# A nanobody against a bacterial lactonase family protein

The target is a bacterial lactonase family protein.

Target sequence: MTISDADARPRAVLGYLPDGTTNLVFADAQGTSRAVVGVEPDGSTHALFSDRAGKIRTLVGVGADGVPSVSVLNENQGGGSPEAP

Starting nanobody, numbered sequentially along the chain: QVQLQESGGGLVQAGGSLRLSCAASGYTDSIYKMGWYRQAPGKEREFVAAILLNGLARYADSVKGRFTISRDNAKNTVYLQMNSLKPEDTAVYYCAAVDILIGITVYWGQGTQVTVSS

Predicted starting complex, target first:
Amino acid sequence: MTISDADARPRAVLGYLPDGTTNLVFADAQGTSRAVVGVEPDGSTHALFSDRAGKIRTLVGVGADGVPSVSVLNENQGGGSPEAP
Amino acid sequence: QVQLQESGGGLVQAGGSLRLSCAASGYTDSIYKMGWYRQAPGKEREFVAAILLNGLARYADSVKGRFTISRDNAKNTVYLQMNSLKPEDTAVYYCAAVDILIGITVYWGQGTQVTVSS
């Protein structure tokens, strides 16, 4: 399911990935994905936010075991390791 | 565009171990999840394991307790440690990377062969 703006650009997409993940992706007016919320097939959850270049900066989630996690990524980081500003 | 390079496949005796690697290069800033799939001859490609940027990992039931997925975020590389290998683990193993970009969701590697002899 896709919600588009007046220029037919996708702005929200409800999707199903090959691994069985269901997610909702929000894009800005430039077509950059900015927010994603998803549920993995094992019931774990995540939400993530990217900057205007599409680089993921924040990821939060709850594992299938109920353990929460929060990651904050610096602009030069490849991902995964939290780092203070 | 993202390129995925697998390595570490080979021939191993049942009960043995292998470690697969997958290095991602190119524009990787929007990749939030990487993982492994496998396909045996005459079968559909099946999910094996996935790991998110924050280290949350998920496994197929058939490999839980034997396989461990991990990642090195500095290298944009994921690993699959495969222990207690069985002949039924024989397959081509494919690395996959999941992009958050609208309209582009999954990149695939070319695959690496794992053969487990009895």

Every structure and binding outcome here comes from computation, and none has been measured.

## G103L/V106L

In the binder's CDR3, G103 has no stable contact and V106 rests against target P18. Once G103L/V106L is in the sequence, predicted affinity is much higher, and both changes are carried forward.

L103 meets target P10 and hydrogen-bonds through its backbone to target G31 and S33, while L106 still touches P18. Firmer anchoring of the loop probably contributes, though neither change is tested alone.

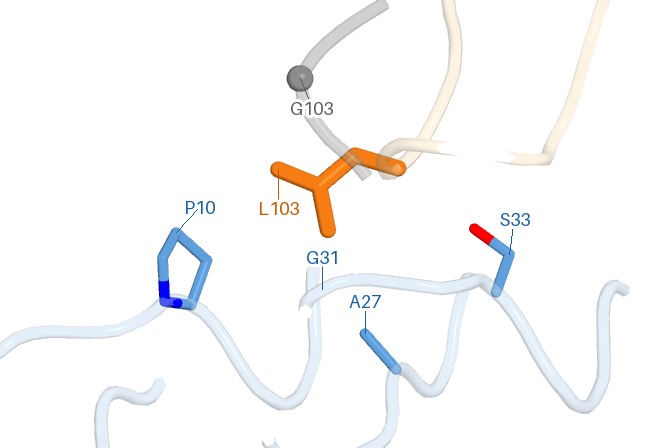
G103L near target P10, G31 and S33, with the old binder laid onto the new pose, the old residue gray, the new one orange and the target blue. Only one of the repeated predictions is pictured each time, with dashes for its possible hydrogen bonds; only those that persist from model to model count as bonds in the text.

## K33Y/I100T

Binder K33, in CDR1, forms salt bridges with target D19 and E40 and a hydrogen bond with T21. In CDR3, I100 touches target S33 and I56. Predicted binding by the K33Y/I100T variant falls far behind that of the best design so far.

Y33 only grazes target D19, and T100 retains just its backbone bond to S33. Losing both charge pairing and hydrophobic contact is the likely cost.

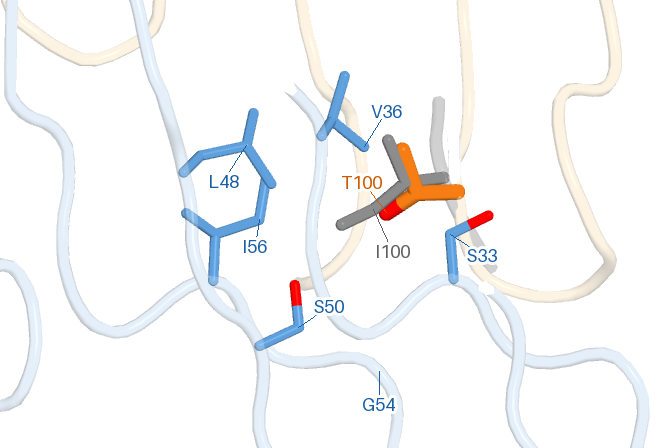
I100T near target S33, V36 and I56.

## Y32L/K33T

Binder Y32 lies against target H46 and L48, next to the salt-bridging K33. Consider Y32L/K33T, which is predicted to worsen binding sharply.

L32 keeps those contacts and adds target L59, but T33 engages nothing consistently. This suggests that the acidic patch misses its positive partner.

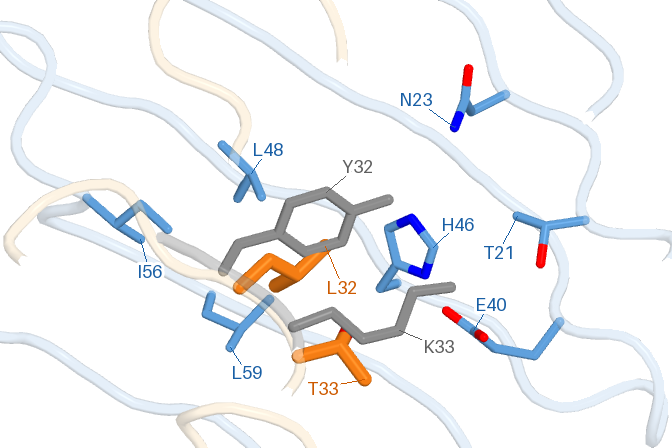
Y32L/K33T near target T21, E40, H46 and L48.

## Y32M/L56I/R58S

Besides Y32, this design alters CDR2, where L56 touches target G61 and R58 pairs with target D19 and E40 while contacting P41 and D42. With Y32M/L56I/R58S, modelled binding is roughly preserved, and the changes are not kept.

M32 still meets target H46 and L48, I56 adds target G63, and S58 touches only D42. The R58 salt bridges seem dispensable while K33 remains, although the other changes could be compensating.

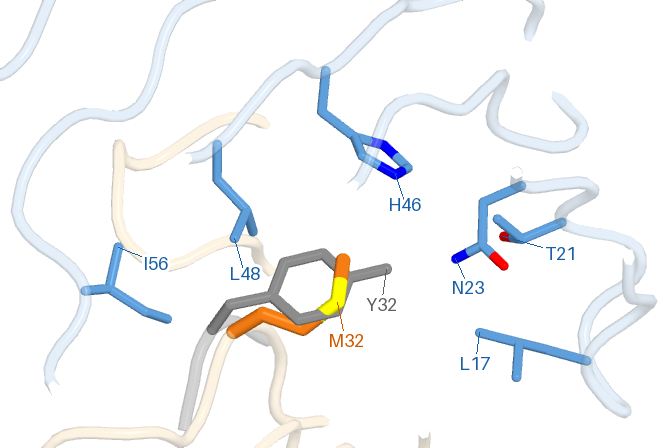
Y32M near target N23, H46 and L48.

## N54K/L56M

Binder N54, in CDR2, touches target L59 and hydrogen-bonds to S69, while L56 meets target G61. Once N54K/L56M is in place, predicted affinity is about the same, and the best design so far stands.

Both new side chains merely brush the target, so the original contacts probably contribute little.

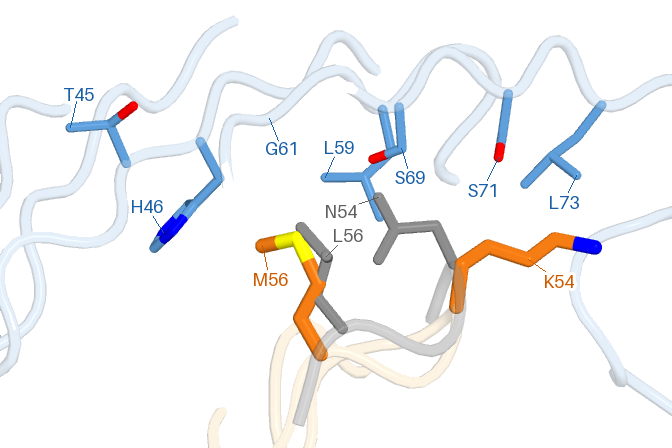
N54K/L56M near target H46, L59, G61 and S69.

## K33R/L52I/A57P

Binder K33 holds target D19, E40 and T21. In CDR2, L52 touches target H46 and A57 has no lasting contact. The K33R/L52I/A57P variant trails the best design so far by a wide margin in predicted binding.

R33 keeps the salt bridges but loses T21, I52 meets target L59 instead of H46, and P57 stays unengaged. The pose shifts, and binder D29 loses its backbone bond to target I56. Any of the changes could be responsible.

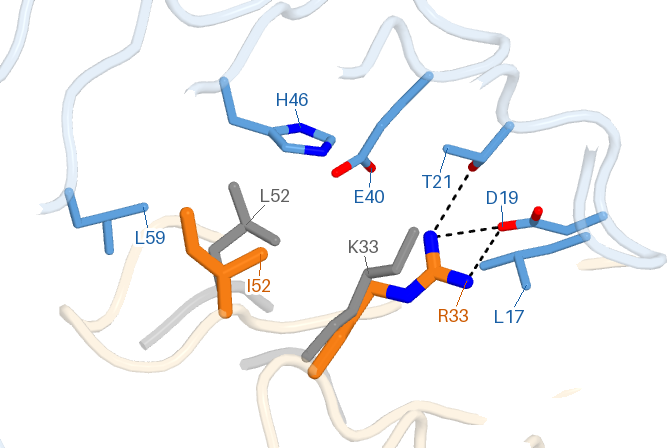
K33R/L52I near target D19, E40, H46 and L59.

## K33R/L101G

Here the change at K33 accompanies one at CDR3 residue L101, whose backbone hydrogen-bonds to target T32. Consider K33R/L101G, which is expected to weaken binding greatly.

G101 makes only fleeting contact and may loosen the loop. R33 again pairs with the acids without bonding to target T21, and the bond from binder D29 to target I56 again disappears. The bulkier arginine may fit poorly despite its charge.

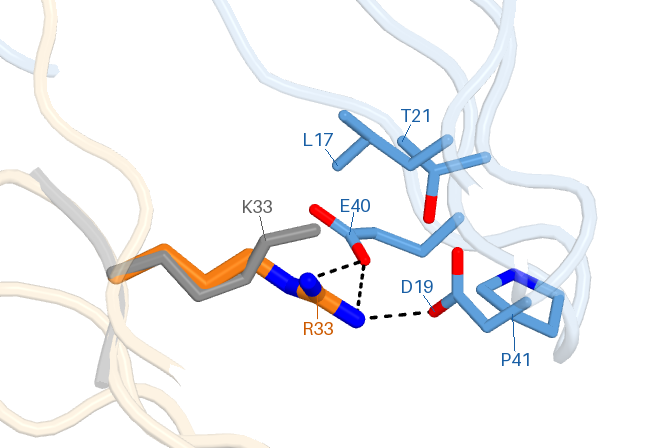
K33R near target D19, T21 and E40.

## R58L/I100L/L103D

Binder R58 pairs with target D19 and E40, I100 touches target S33 and I56, and L103 covers target P10. With R58L/I100L/L103D, predicted binding is greatly diminished.

The complex cannot be modelled reliably, so its contacts offer no explanation. Placing a charge beside the nonpolar P10 is one plausible cost.

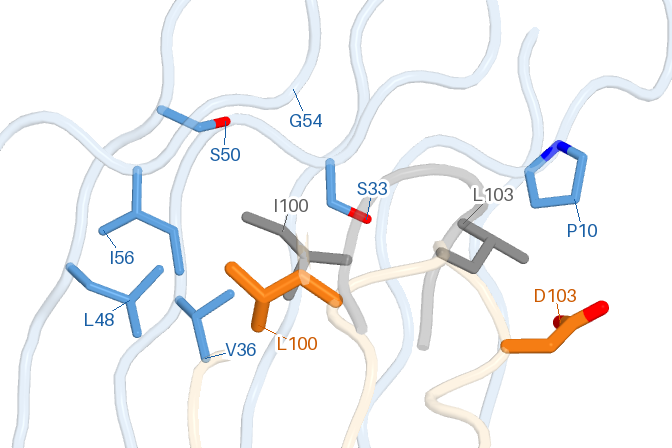
I100L/L103D near target P10, S33 and I56.

## N54Y/V98I

Binder N54 contacts target L59 and S69, and V98, in CDR3, touches target L17. Once N54Y/V98I is introduced, predicted affinity is lower.

Y54 reaches target S71, L73 and G79, and I98 stays against L17. Binder D29 gains a salt bridge with target K55 but loses its backbone bond to I56. The added bulk may disturb the fit, though the contacts do not say which change matters.

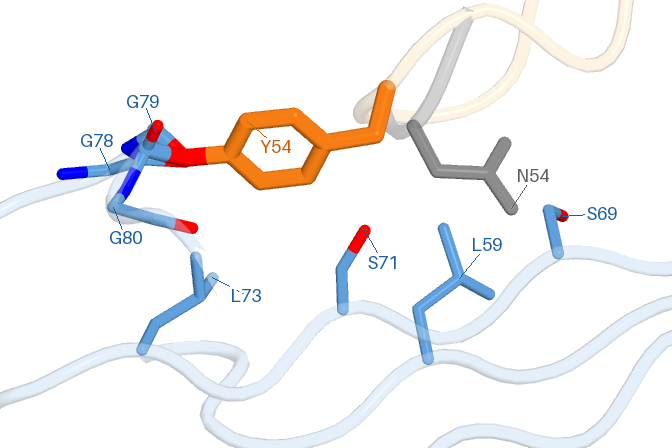
N54Y near target L59, S71, L73 and G79.

## D29G/N54D

Binder D29, in CDR1, rests against target K55 and pairs backbones with I56, while N54 hydrogen-bonds to target S69. Computed binding by the D29G/N54D variant lags far behind that of the best design so far.

G29 skims the surface, and D54 keeps only target L59. Binder S30 gains bonds to target G54 and I56, but Y27 loses its bond to target A53. A flexible glycine may let CDR1 rearrange unfavorably.

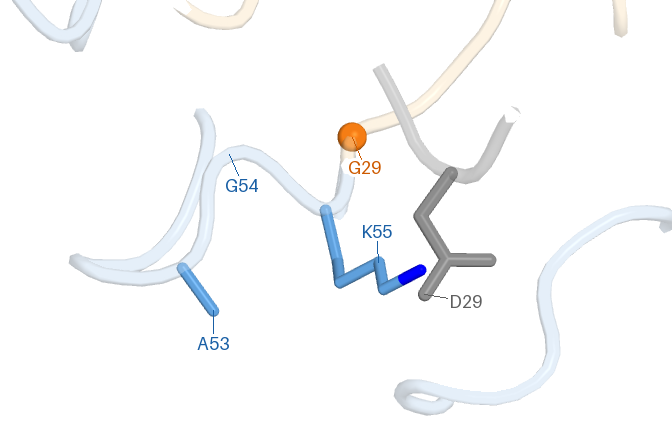
D29G near target A53, G54 and K55, with the old binder laid onto the new pose.

## L53M/I104L

In CDR2, L53 touches target I56 and L73, and in CDR3, I104 touches target V25. Consider L53M/I104L, which is predicted to improve binding and becomes the best design so far.

M53 keeps the same partners, while L104 reaches target N23 as well as V25. Binder Y32 also gains target V36, and L101 pairs backbones with target T32. Reshaping these side chains while keeping them nonpolar seems to give a closer fit.

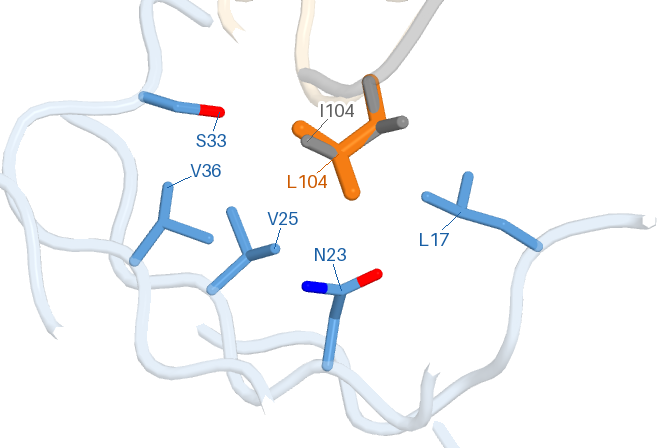
I104L near target N23 and V25.

## S30D/I100F/L101S

Binder S30, in CDR1, lightly brushes target G54 and I56. I100 contacts target S33 and I56, and L101 bonds to target T32. With S30D/I100F/L101S, expected binding is much diminished.

D30 forms a salt bridge with target K55, F100 adds target V36 and S50, and the S101 backbone bonds to S33. However, the pose shifts, and binder Y27 and D29 lose their bonds to the target backbone. The new contacts apparently fail to make up for displacing CDR1.

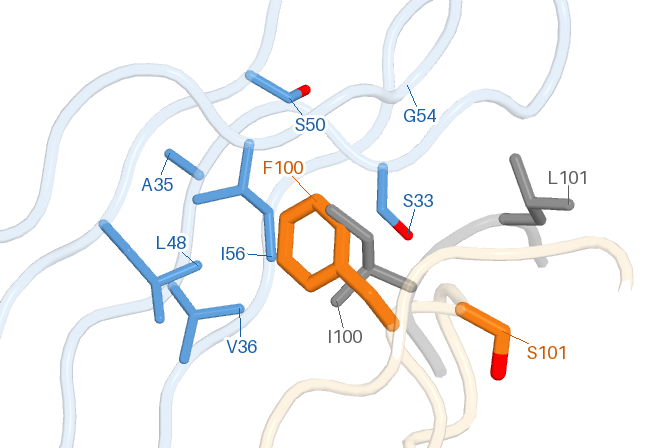
I100F/L101S near target S33, V36, S50 and I56.

## S30N/Y32I/L103T

Binder S30 is only loosely engaged. Y32 now hydrogen-bonds to target N23 and H46 and lies against V36 and L48, while L103 covers target P10 and V13. Once S30N/Y32I/L103T is in the sequence, predicted affinity is far lower.

No dependable pose emerges. Isoleucine cannot make tyrosine's side-chain hydrogen bonds, and threonine offers less nonpolar surface than leucine, so either could contribute.

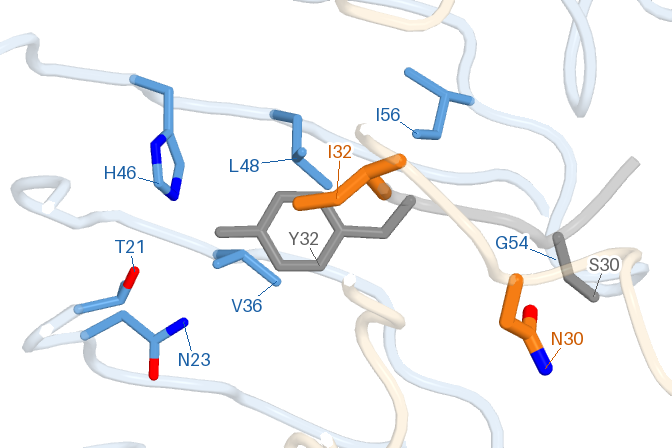
Y32I/S30N near target N23, H46, G54 and I56.

## K33R/V98T

Binder K33 engages target D19, E40 and T21, and V98 touches target L17. Predicted binding by the K33R/V98T variant falls well short of the best design so far.

The binder's placement is uncertain. Every design with R33 has fared badly, which casts suspicion on arginine, but a polar threonine against target L17 could also hurt.

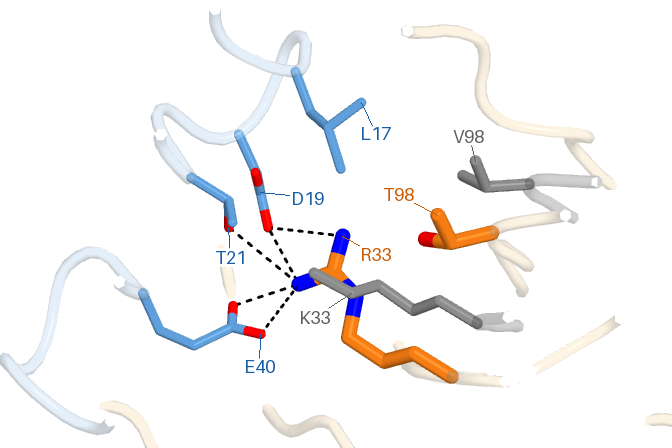
K33R/V98T near target L17, D19, T21 and E40.

## S30D/I100F/L103D

Binder S30 sits loosely by target G54 and I56, I100 touches target S33 and I56, and L103 meets target P10 and V13. Consider S30D/I100F/L103D, which is computed to worsen binding severely.

There is no trustworthy pose to inspect. Each change has appeared in an earlier unfavorable design, so the blame cannot be divided.

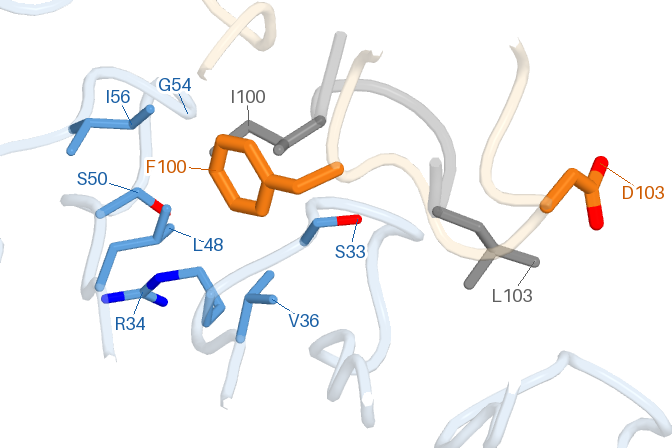
I100F/L103D near target S33, V36 and I56.

## D29S/Y32H/N54S

Binder D29 now forms a salt bridge with target K55, Y32 bonds to target N23 and H46, and N54 touches target L59 and bonds to S71. With D29S/Y32H/N54S, predicted binding is steeply reduced.

The modelled arrangement is unreliable. Removing the charge at 29 and shrinking the ring at 32 may together weaken CDR1's hold.

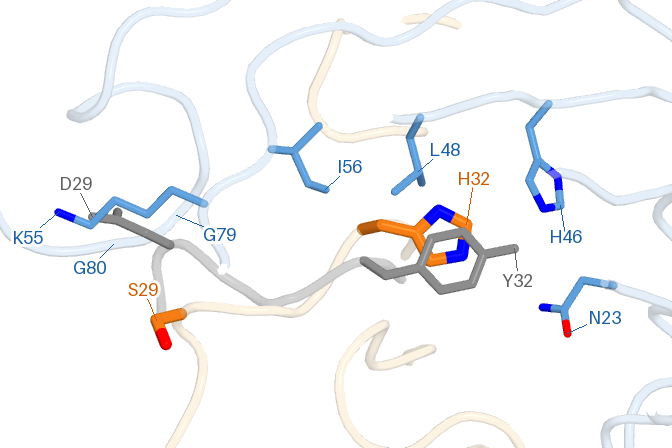
Y32H/D29S near target N23, H46, L48 and K55.

## L56S/I102L/L106V

Binder L56 now has no persistent contact, I102 in CDR3 grazes target Q30 and G31, and L106 touches target P18. Once L56S/I102L/L106V is in place, predicted affinity is higher, and all three changes are carried forward.

S56 remains unengaged, and L102 just brushes target G31. The restored V106 keeps P18, which framework residue W108 now also reaches, while binder L101 loses its backbone pairing with target T32. The smaller valine may make room for the tryptophan, but the contacts explain the gain only weakly.

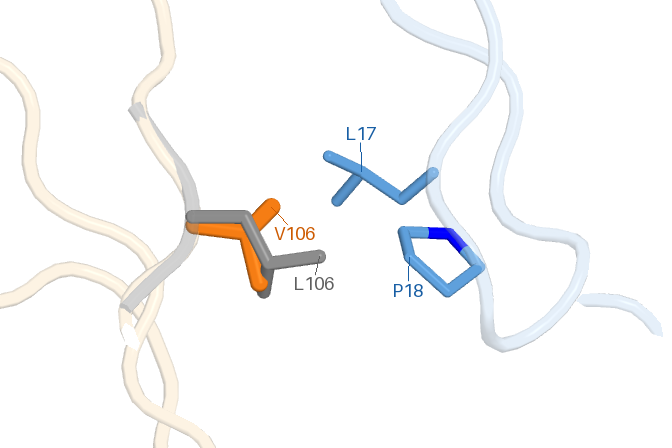
L106V near target L17 and P18.

## Y27N/Y32V

In CDR1, Y27 hydrogen-bonds to the backbone of target A53, and Y32 engages target N23, V36, H46 and L48. The Y27N/Y32V variant is predicted to bind far more weakly than the best design so far.

No convincing pose results. Both replacements are shorter and may be unable to reach the tyrosines' partners.

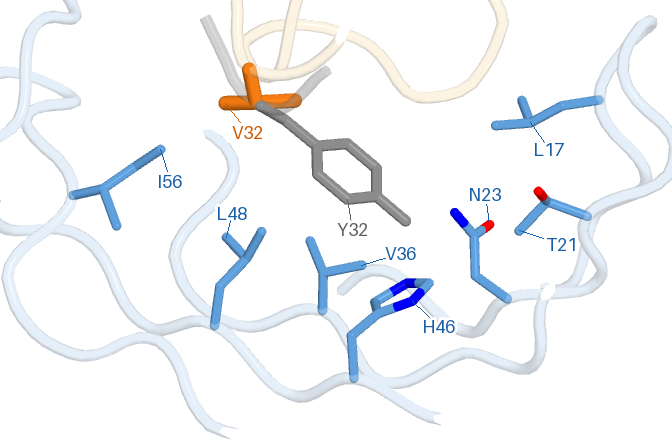
Y32V near target N23, V36, H46 and L48.

## The resulting design and the target's preferences

The best design overall differs from the start by L53M/L56S/I102L/G103L/I104L. It has a confidently modelled interface and much better predicted binding.

Final sequence: QVQLQESGGGLVQAGGSLRLSCAASGYTDSIYKMGWYRQAPGKEREFVAAILMNGSARYADSVKGRFTISRDNAKNTVYLQMNSLKPEDTAVYYCAAVDILLLLTVYWGQGTQVTVSS

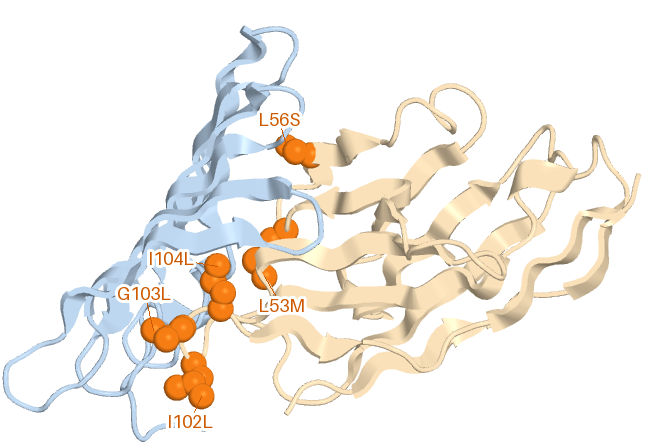
The final complex, with the target pale blue, the binder pale orange and the side chains that differ from the start as orange spheres.

The predictions favor lysine at binder position 33, facing target D19, E40 and T21. Every design that replaces it fares much worse, even with arginine, though each carries other changes too. Binder Y37 and F47 also contact D19, as does R58, which appears more replaceable.

In CDR1, they favor Y27 and D29 along target A53 to I56, and tyrosine at 32 against target H46 and L48. Methionine is the only replacement at 32 found in a design that holds its ground.

In CDR3, they favor aliphatic side chains: V98 against target L17, I100 against I56, L103 against P10 and V13, L104 against V25, and V106 beside P18. Backbone bonds to target G31, T32 and S33 accompany this packing. In CDR2, nonpolar M53 suits target I56 and L73, while position 56 is permissive.

The predictions argue against polar or charged replacements at 98, 100 and 103, shorter branched residues at 32, and added bulk that gains local contacts while pulling CDR1 off the target backbone.